Minibinder design against the Nitrolancea hollandica Lb ester cyclase

A phenylalanine, set in a helix beside an arginine and a methionine, is the only aromatic residue the binder contacts on its target, the ester cyclase of Nitrolancea hollandica Lb. The binder is a 79-residue minibinder with three helices. All structures and binding outcomes here are predicted, not measured.

Target sequence: MSVEANMAIIQRRYQDLNRHDLDAAMTLLAPNFVFYAPGATEVTDASGWRRFFTMYYRAFPDLRFIEDQAFASGNNVALRWTAHGTQLNEFLSVPPTGKQITTLGIALFHIEGDKIAAEWLEFDQLGLVQQLGVILVRGRLASS

Starting binder: HKKIKKIIKGFNVLIEILEEYLKEHGPNEEASAILSLAKKLKKKFERKSKKKPDSPDIMLEFEIIVSILAQMVIKLLLQ

Co-folded model of the target and the binder:
Amino acid sequence: MSVEANMAIIQRRYQDLNRHDLDAAMTLLAPNFVFYAPGATEVTDASGWRRFFTMYYRAFPDLRFIEDQAFASGNNVALRWTAHGTQLNEFLSVPPTGKQITTLGIALFHIEGDKIAAEWLEFDQLGLVQQLGVILVRGRLASS
Amino acid sequence: HKKIKKIIKGFNVLIEILEEYLKEHGPNEEASAILSLAKKLKKKFERKSKKKPDSPDIMLEFEIIVSILAQMVIKLLLQ
Repeated sequence: MSVEANMAIIQRRYQDLNRHDLDAAMTLLAPNFVFYAPGATEVTDASGWRRFFTMYYRAFPDLRFIEDQAFASGNNVALRWTAHGTQLNEFLSVPPTGKQITTLGIALFHIEGDKIAAEWLEFDQLGLVQQLGVILVRGRLASS
Repeated sequence: HKKIKKIIKGFNVLIEILEEYLKEHGPNEEASAILSLAKKLKKKFERKSKKKPDSPDIMLEFEIIVSILAQMVIKLLLQ
């Protein structure tokens, strides 16, 4: 679709995510959607995408994205984003800390028709867990 | 299960690298802390995956954990 229409799809994507409405967000995914998640060794699909975001929303019930900067060319959209959240539940075997996190990330989207056909998601997962206090020199924080 | 074996292999490779690092360089607080964490998380994965061997949620969680541990090890080795 046009650059403007493709940008609008991504704007709606983050509106749905900021309401934590994964059902609504999934309506934007193409039937052949592929997801390149950070830390995963294989591509996955819409169900894997749902599991990924569910894991994060459970741990950070106030998770919210800011769309910092978007670039579009043809049927591709690149987005630089910031996320904020508070760890109120267990995350990656880290007990709840009540700590606030800020993480920066990038997502690349390929659009087919009016649907997202592919998403490449990257952010500093190590930096996120370090903000929770995971693995400080002389510390044993993550396993208790 | 193929994913369970892959995750266990990931833990074992990182543990072996850390044990070799400590052998070559002597005591190191950071390396010892990462090794202890890796062993504890491997044991937790073994318990969880035994109870729920087909859980995509457990597999996703621990694939990410192994990836983060790998980043810690790489950072250590490059110092």

Each mutant is made from the current lead, initially the starting binder, and compared with it. Residues belong to the binder unless marked as the target's.

1. Once K40A, P56N and L60F are introduced, the predicted interaction weakens. On helix 3, F60 keeps the leucine's contacts with target R51 and F52 and adds target M55, while N56 rests against target R51 as the proline does. Position 40 has no stable contact either way. These contacts do not explain the loss.

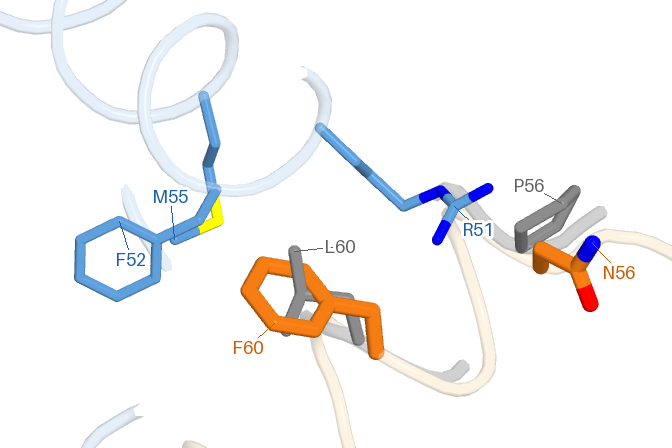
L60F and P56N beside target R51, F52 and M55, with old side chains gray, new ones orange and target residues blue. Here and below, any dashes link polar atoms that lie close in one sampled model; the description keeps to bonds found in a majority of the models.

2. The E63Q mutant looks, in the prediction, like neither a better nor a worse binder than the current lead. E63 on helix 3 only grazes target G39 and A40, and the neutral glutamine gives up that apparently dispensable contact. The change is not kept.

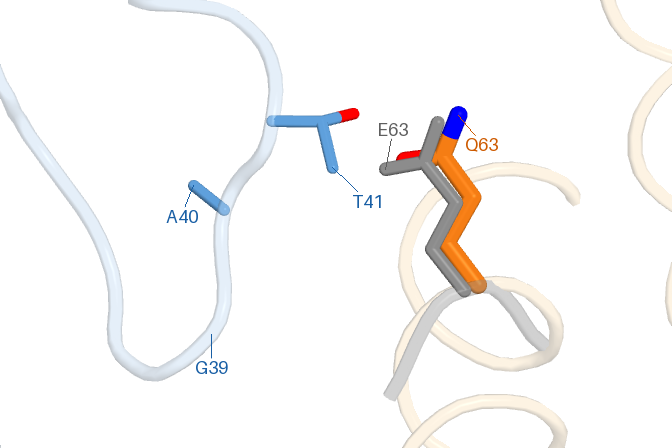
E63Q with target G39, A40 and T41.

3. If P56K, K75E and L78A go ahead, the current lead is expected to be outperformed. K56 lies against target R51 despite their like charges, E75 brushes target L126 as well as Q130, and position 78 stays out of contact. Nothing here clearly accounts for the gain. All three helix 3 changes carry forward.

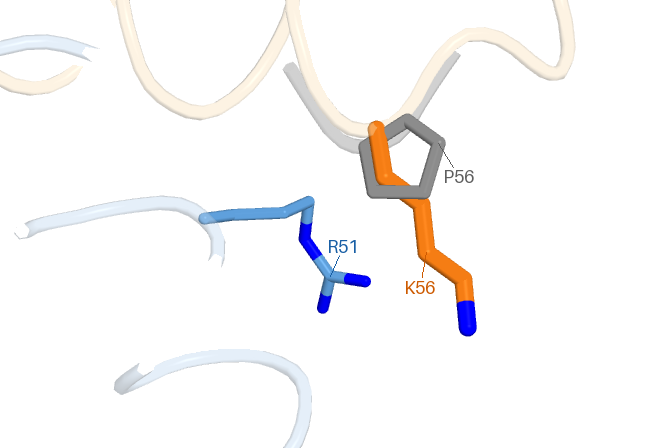
P56K next to target R51.

4. With E30D, S67N and I68T, the complex is predicted to form less readily. Position 68 trades target Q125 for V129 while keeping target L126. N67 settles against target G39, and position 30 remains peripheral. A small, polar threonine may suit this largely hydrophobic patch poorly, though its effect is not isolated.

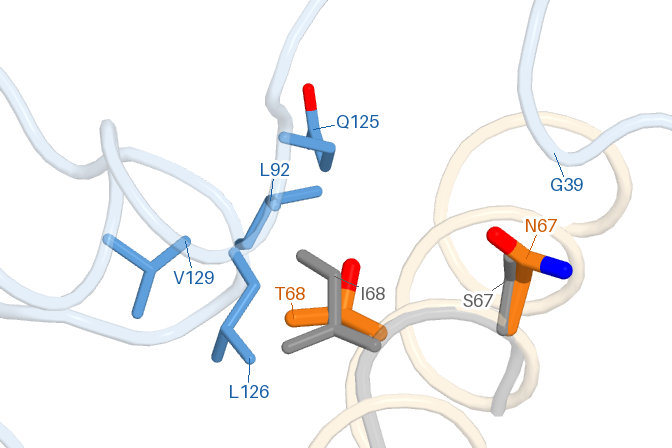
I68T and S67N with target G39, L92, Q125, L126 and V129.

5. Our model estimates that K44A, I65L and E75L greatly diminish binding. K44 on helix 2 makes a salt bridge to target E90 and a hydrogen bond to target S93, and alanine can make neither. L65 still meets target L92 and L75 skims target L126, but the binder shifts position. The lost polar links are a plausible cause.

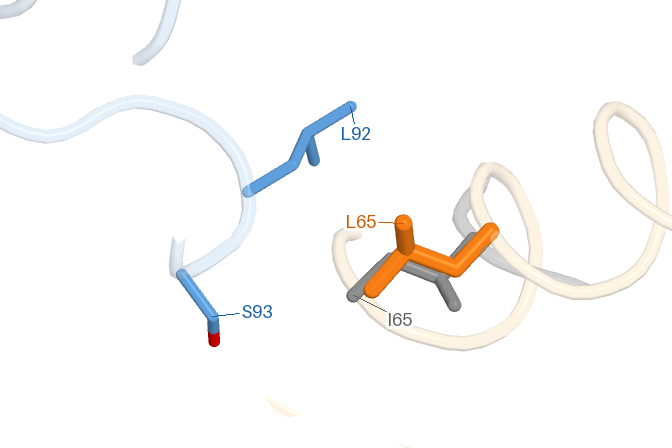
I65L beside target L92 and S93.

6. Once D57N is introduced, the modelled interaction persists essentially unaltered. Both side chains only brush target R51, so the negative charge seems to add little. Elsewhere, L37 loses contact with target I135 at no evident cost. The current lead stays.

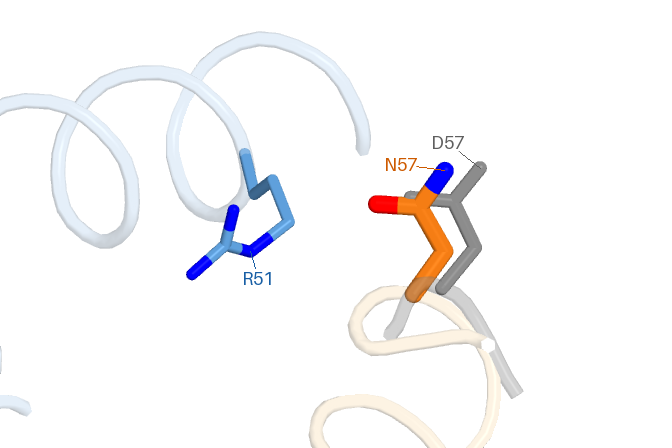
D57N near target R51.

7. The mutant with E29D, I34L and E61I looks like a far worse binder in the prediction, and cannot be placed reliably on the target. In the current lead, E29 and I34 have no stable contacts, whereas E61 lies against target L92 and hydrogen-bonds to the backbone of target S93. Isoleucine's side chain cannot make that bond, so E61I is the likeliest cause.

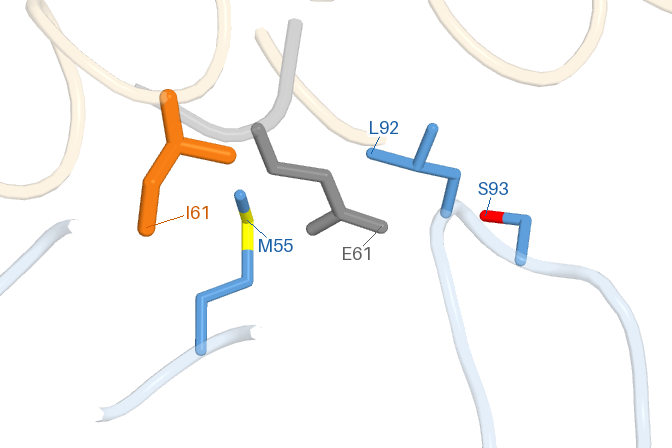
E61I with target M55, L92 and S93.

8. If E29T goes ahead, the current lead is predicted to be matched as a binder. Neither glutamate nor threonine holds a target contact at this helix 2 position, and L37 again parts from target I135 without apparent penalty. The change is not kept.

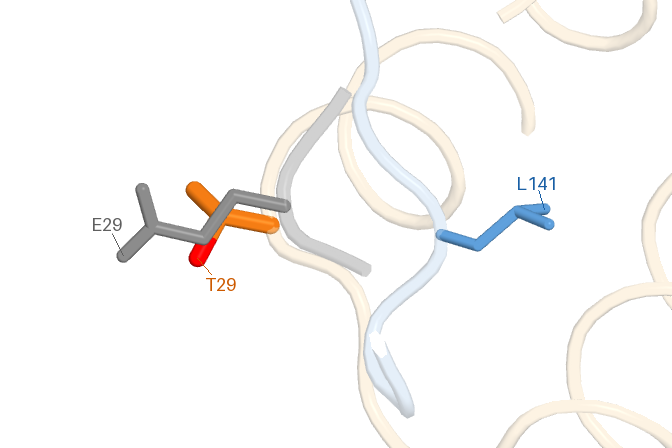
E29T with target L141.

9. With A33E, K44F and S67E, the modelled complex forms less readily. The new glutamates make only glancing contacts. F44 gives up the salt bridge to target E90 and the hydrogen bond to target S93, and K6 loses its hydrogen bond to target T41. This again suggests that the lysine at 44 matters, without isolating it.

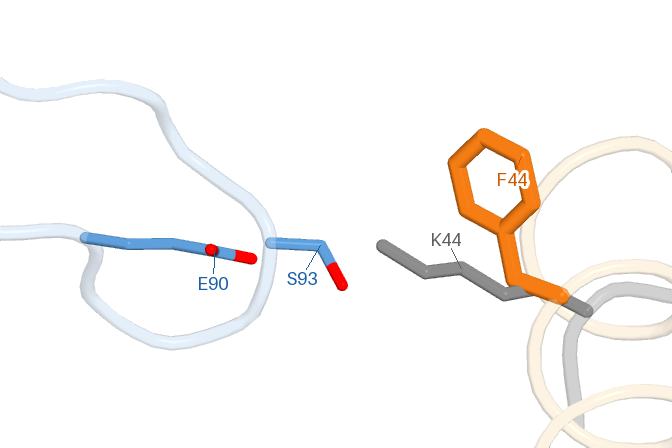
K44F beside target E90 and S93.

10. Our model estimates that I34R, F62L and I68K sharply diminish binding, leaving no dependable binding geometry. Of the original residues, I68 is the most engaged, sitting against target Q125 and L126, while F62 just grazes target S93. Burying a lysine's charge at 68 is probably costly, although the other changes may contribute.

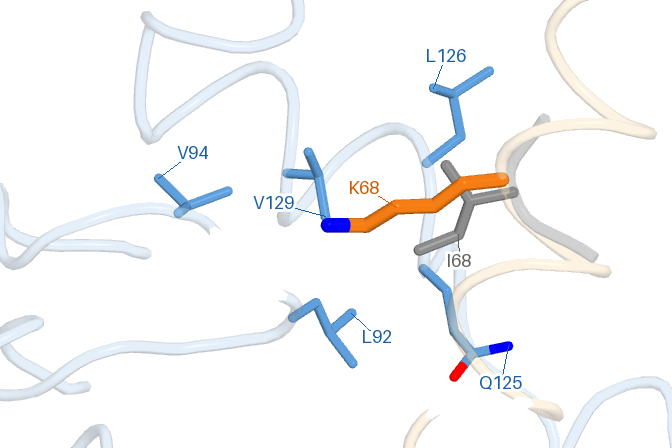
I68K, overlaid on the current lead's pose, with target L92, V94, Q125, L126 and V129.

11. Once E61P is introduced, the predicted interaction weakens. Proline meets target M55, but loses the contact with target L92 and the hydrogen bond to the backbone of target S93. It may also strain helix 3. These costs apparently outweigh any relief from removing a negative charge near target E90.

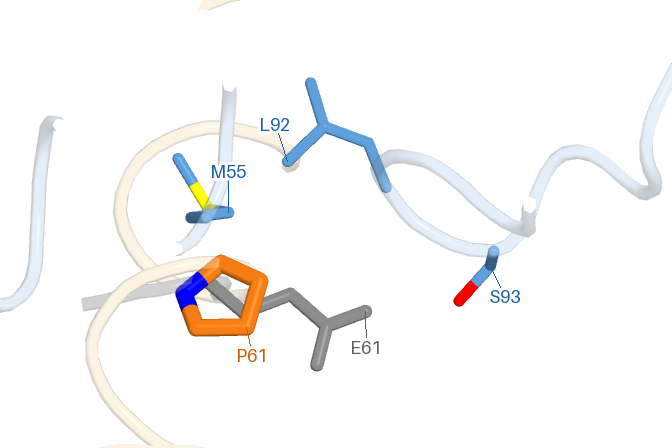
E61P with target M55, L92 and S93.

12. The I68H mutant looks, as modelled, like a far worse binder than the current lead. Isoleucine fits against target Q125 and L126, whereas histidine yields no trustworthy arrangement of the complex. This single change shows how sensitive the position is, probably because a flat, polar ring cannot stand in for a branched hydrocarbon.

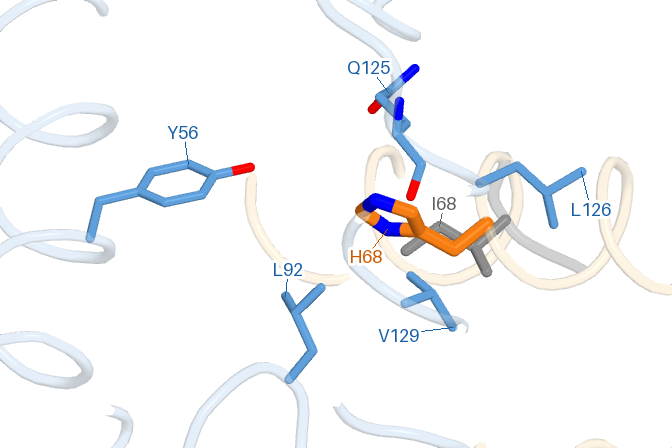
I68H among target Y56, L92, Q125, L126 and V129.

13. If L60Y goes ahead, the current lead is expected to remain much the better binder. Leucine touches target R51, F52 and M55, while tyrosine keeps only target F52. Its long ring and hydroxyl seem to fit poorly. Phenylalanine retains these contacts in mutant 1, so bulk may not be the whole problem.

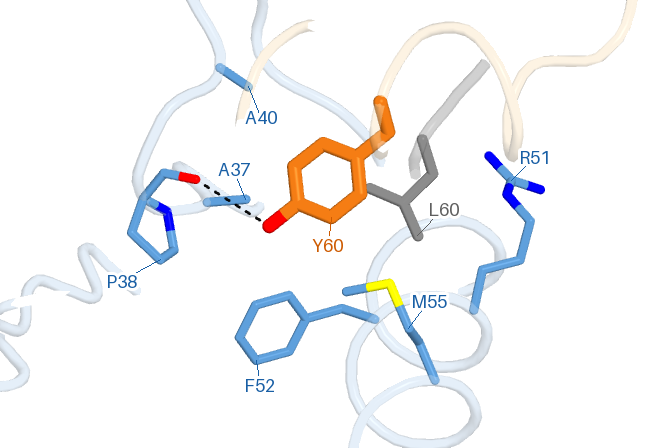
L60Y with target A37, P38, A40, R51, F52 and M55.

14. With E30A, L37K and L60Q, the complex is predicted to form far less readily, and the binder's placement becomes uncertain. E30 is marginal, but L37 covers target I135 and L60 covers target R51, F52 and M55. Replacing both leucines with polar side chains probably removes hydrophobic packing, though their shares cannot be separated.

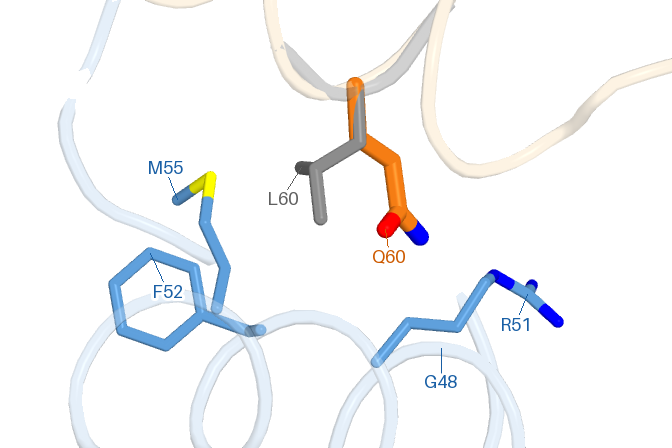
L60Q, overlaid on the current lead's pose, with target G48, R51, F52 and M55.

15. Our model estimates that L14V, E30T and I74T boost binding. Position 30 moves its light contact from target G139 and R140 to target I135 and V137, while 14 and 74 make no lasting contact. Elsewhere, E75 gains packing against target V137 and a salt bridge to target R138, so the benefit may come indirectly from better seating of this loop. All three changes carry forward.

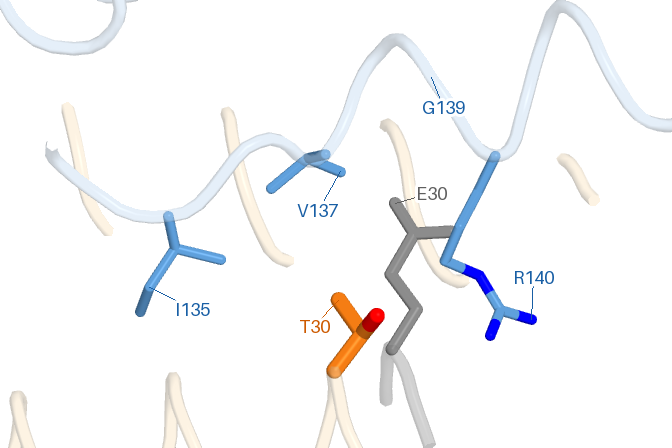
E30T with target I135, V137, G139 and R140.

16. Once T30F, I34V and I68L are introduced, the computed interaction weakens. F30 presses on target I135, but V34 no longer reaches target V137 and L68 loses target V129. L60 and I64 also part from target F52, and M72 from target V137. The new residues are all hydrophobic, which suggests that shape matters too.

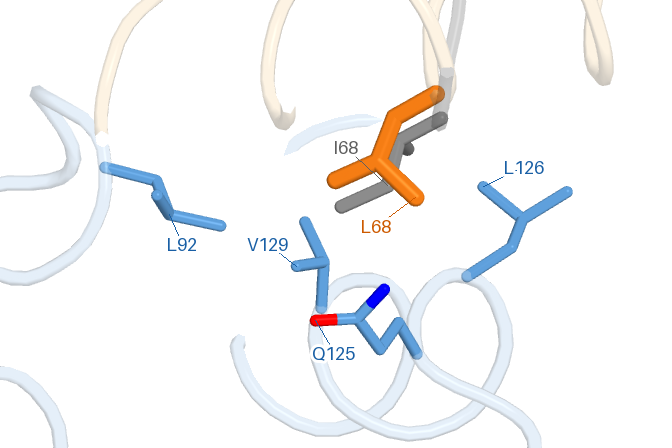
I68L with target L92, Q125, L126 and V129.

17. The L77K mutant looks like a better binder in the prediction. Neither side chain has a stable target contact at this spot late in helix 3, so contacts do not explain the gain. Lysine may simply suit a position facing solvent. The change carries forward.

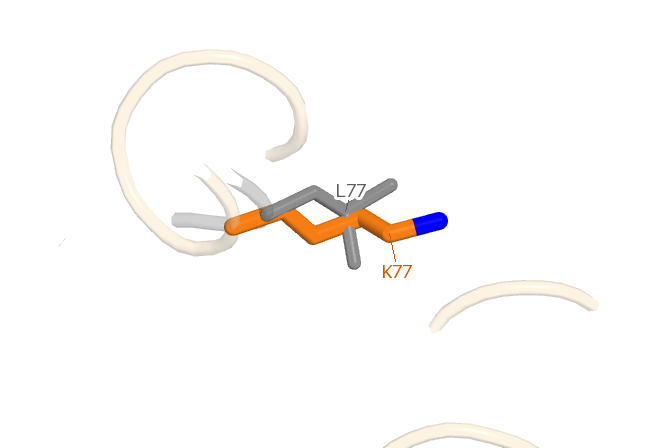
L77K, with no target residue close enough to draw.

18. If V13I, D54N and M59F go ahead, the current lead is expected to be matched. The positions lie in helix 1, a loop and helix 3, respectively, and none engages the target before or after. The changes are not kept.

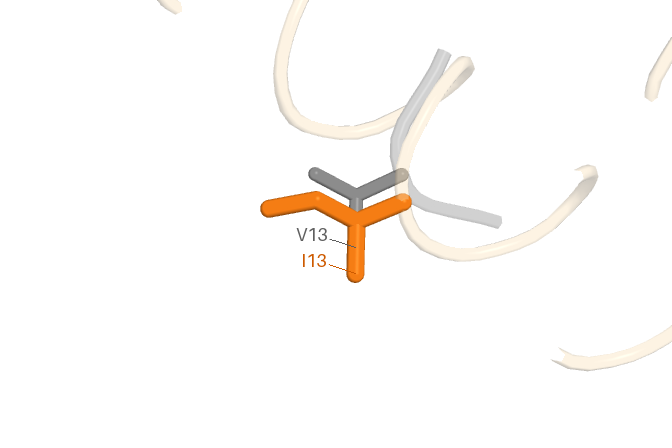
V13I, with no target residue within drawing range.

19. With I8T, the modelled complex forms about as readily. This helix 1 position stays clear of the target with either side chain, which may be why added polarity is tolerated. The current lead stays.

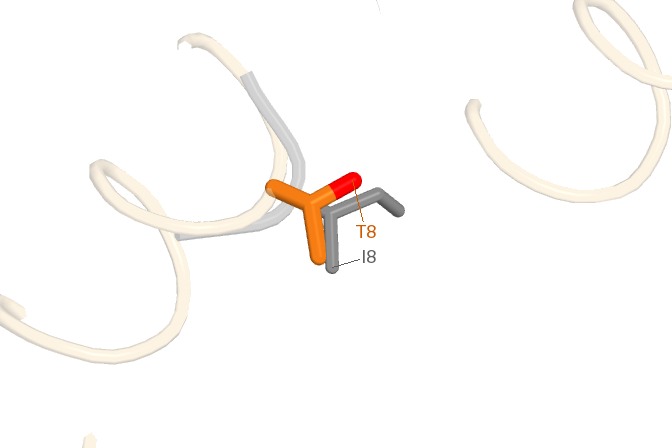
I8T, with no target residue near enough to show.

The best design overall is mutant 17, which carries L14V, E30T, P56K, I74T, K75E, L77K and L78A. It is predicted to bind far better than the starting binder, and its interface is modelled with confidence.

Final binder: HKKIKKIIKGFNVVIEILEEYLKEHGPNETASAILSLAKKLKKKFERKSKKKPDSKDIMLEFEIIVSILAQMVTELKAQ

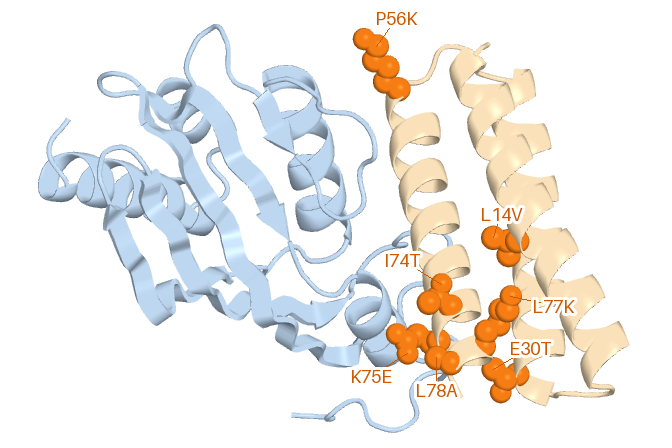
The final complex, with the target pale blue, the binder pale orange and side chains that differ from the start as orange spheres.

The predictions favor an aliphatic face on helix 3: L60 against target R51, F52 and M55, I64 and I65 against target L92, I68 against target Q125, L126 and V129, and M72 against target L126 and V137. The evidence is firmest for leucine at 60 and isoleucine at 68, where tyrosine and histidine, respectively, each cause a large predicted loss alone. On helix 2, the nonpolar A33, I34 and L37 cover target I135.

Around this core, the predictions favor lysine at 44 for target E90 and S93, glutamate at 61 for the backbone of target S93, and glutamate at 75 for target R138, although only position 61 is tested alone. They also prefer lysine to leucine at 77, outside the interface. They argue against rings or polar groups at 60 and 68, proline at 61, and nonpolar replacements that remove the hydrogen bonds at 44 and 61.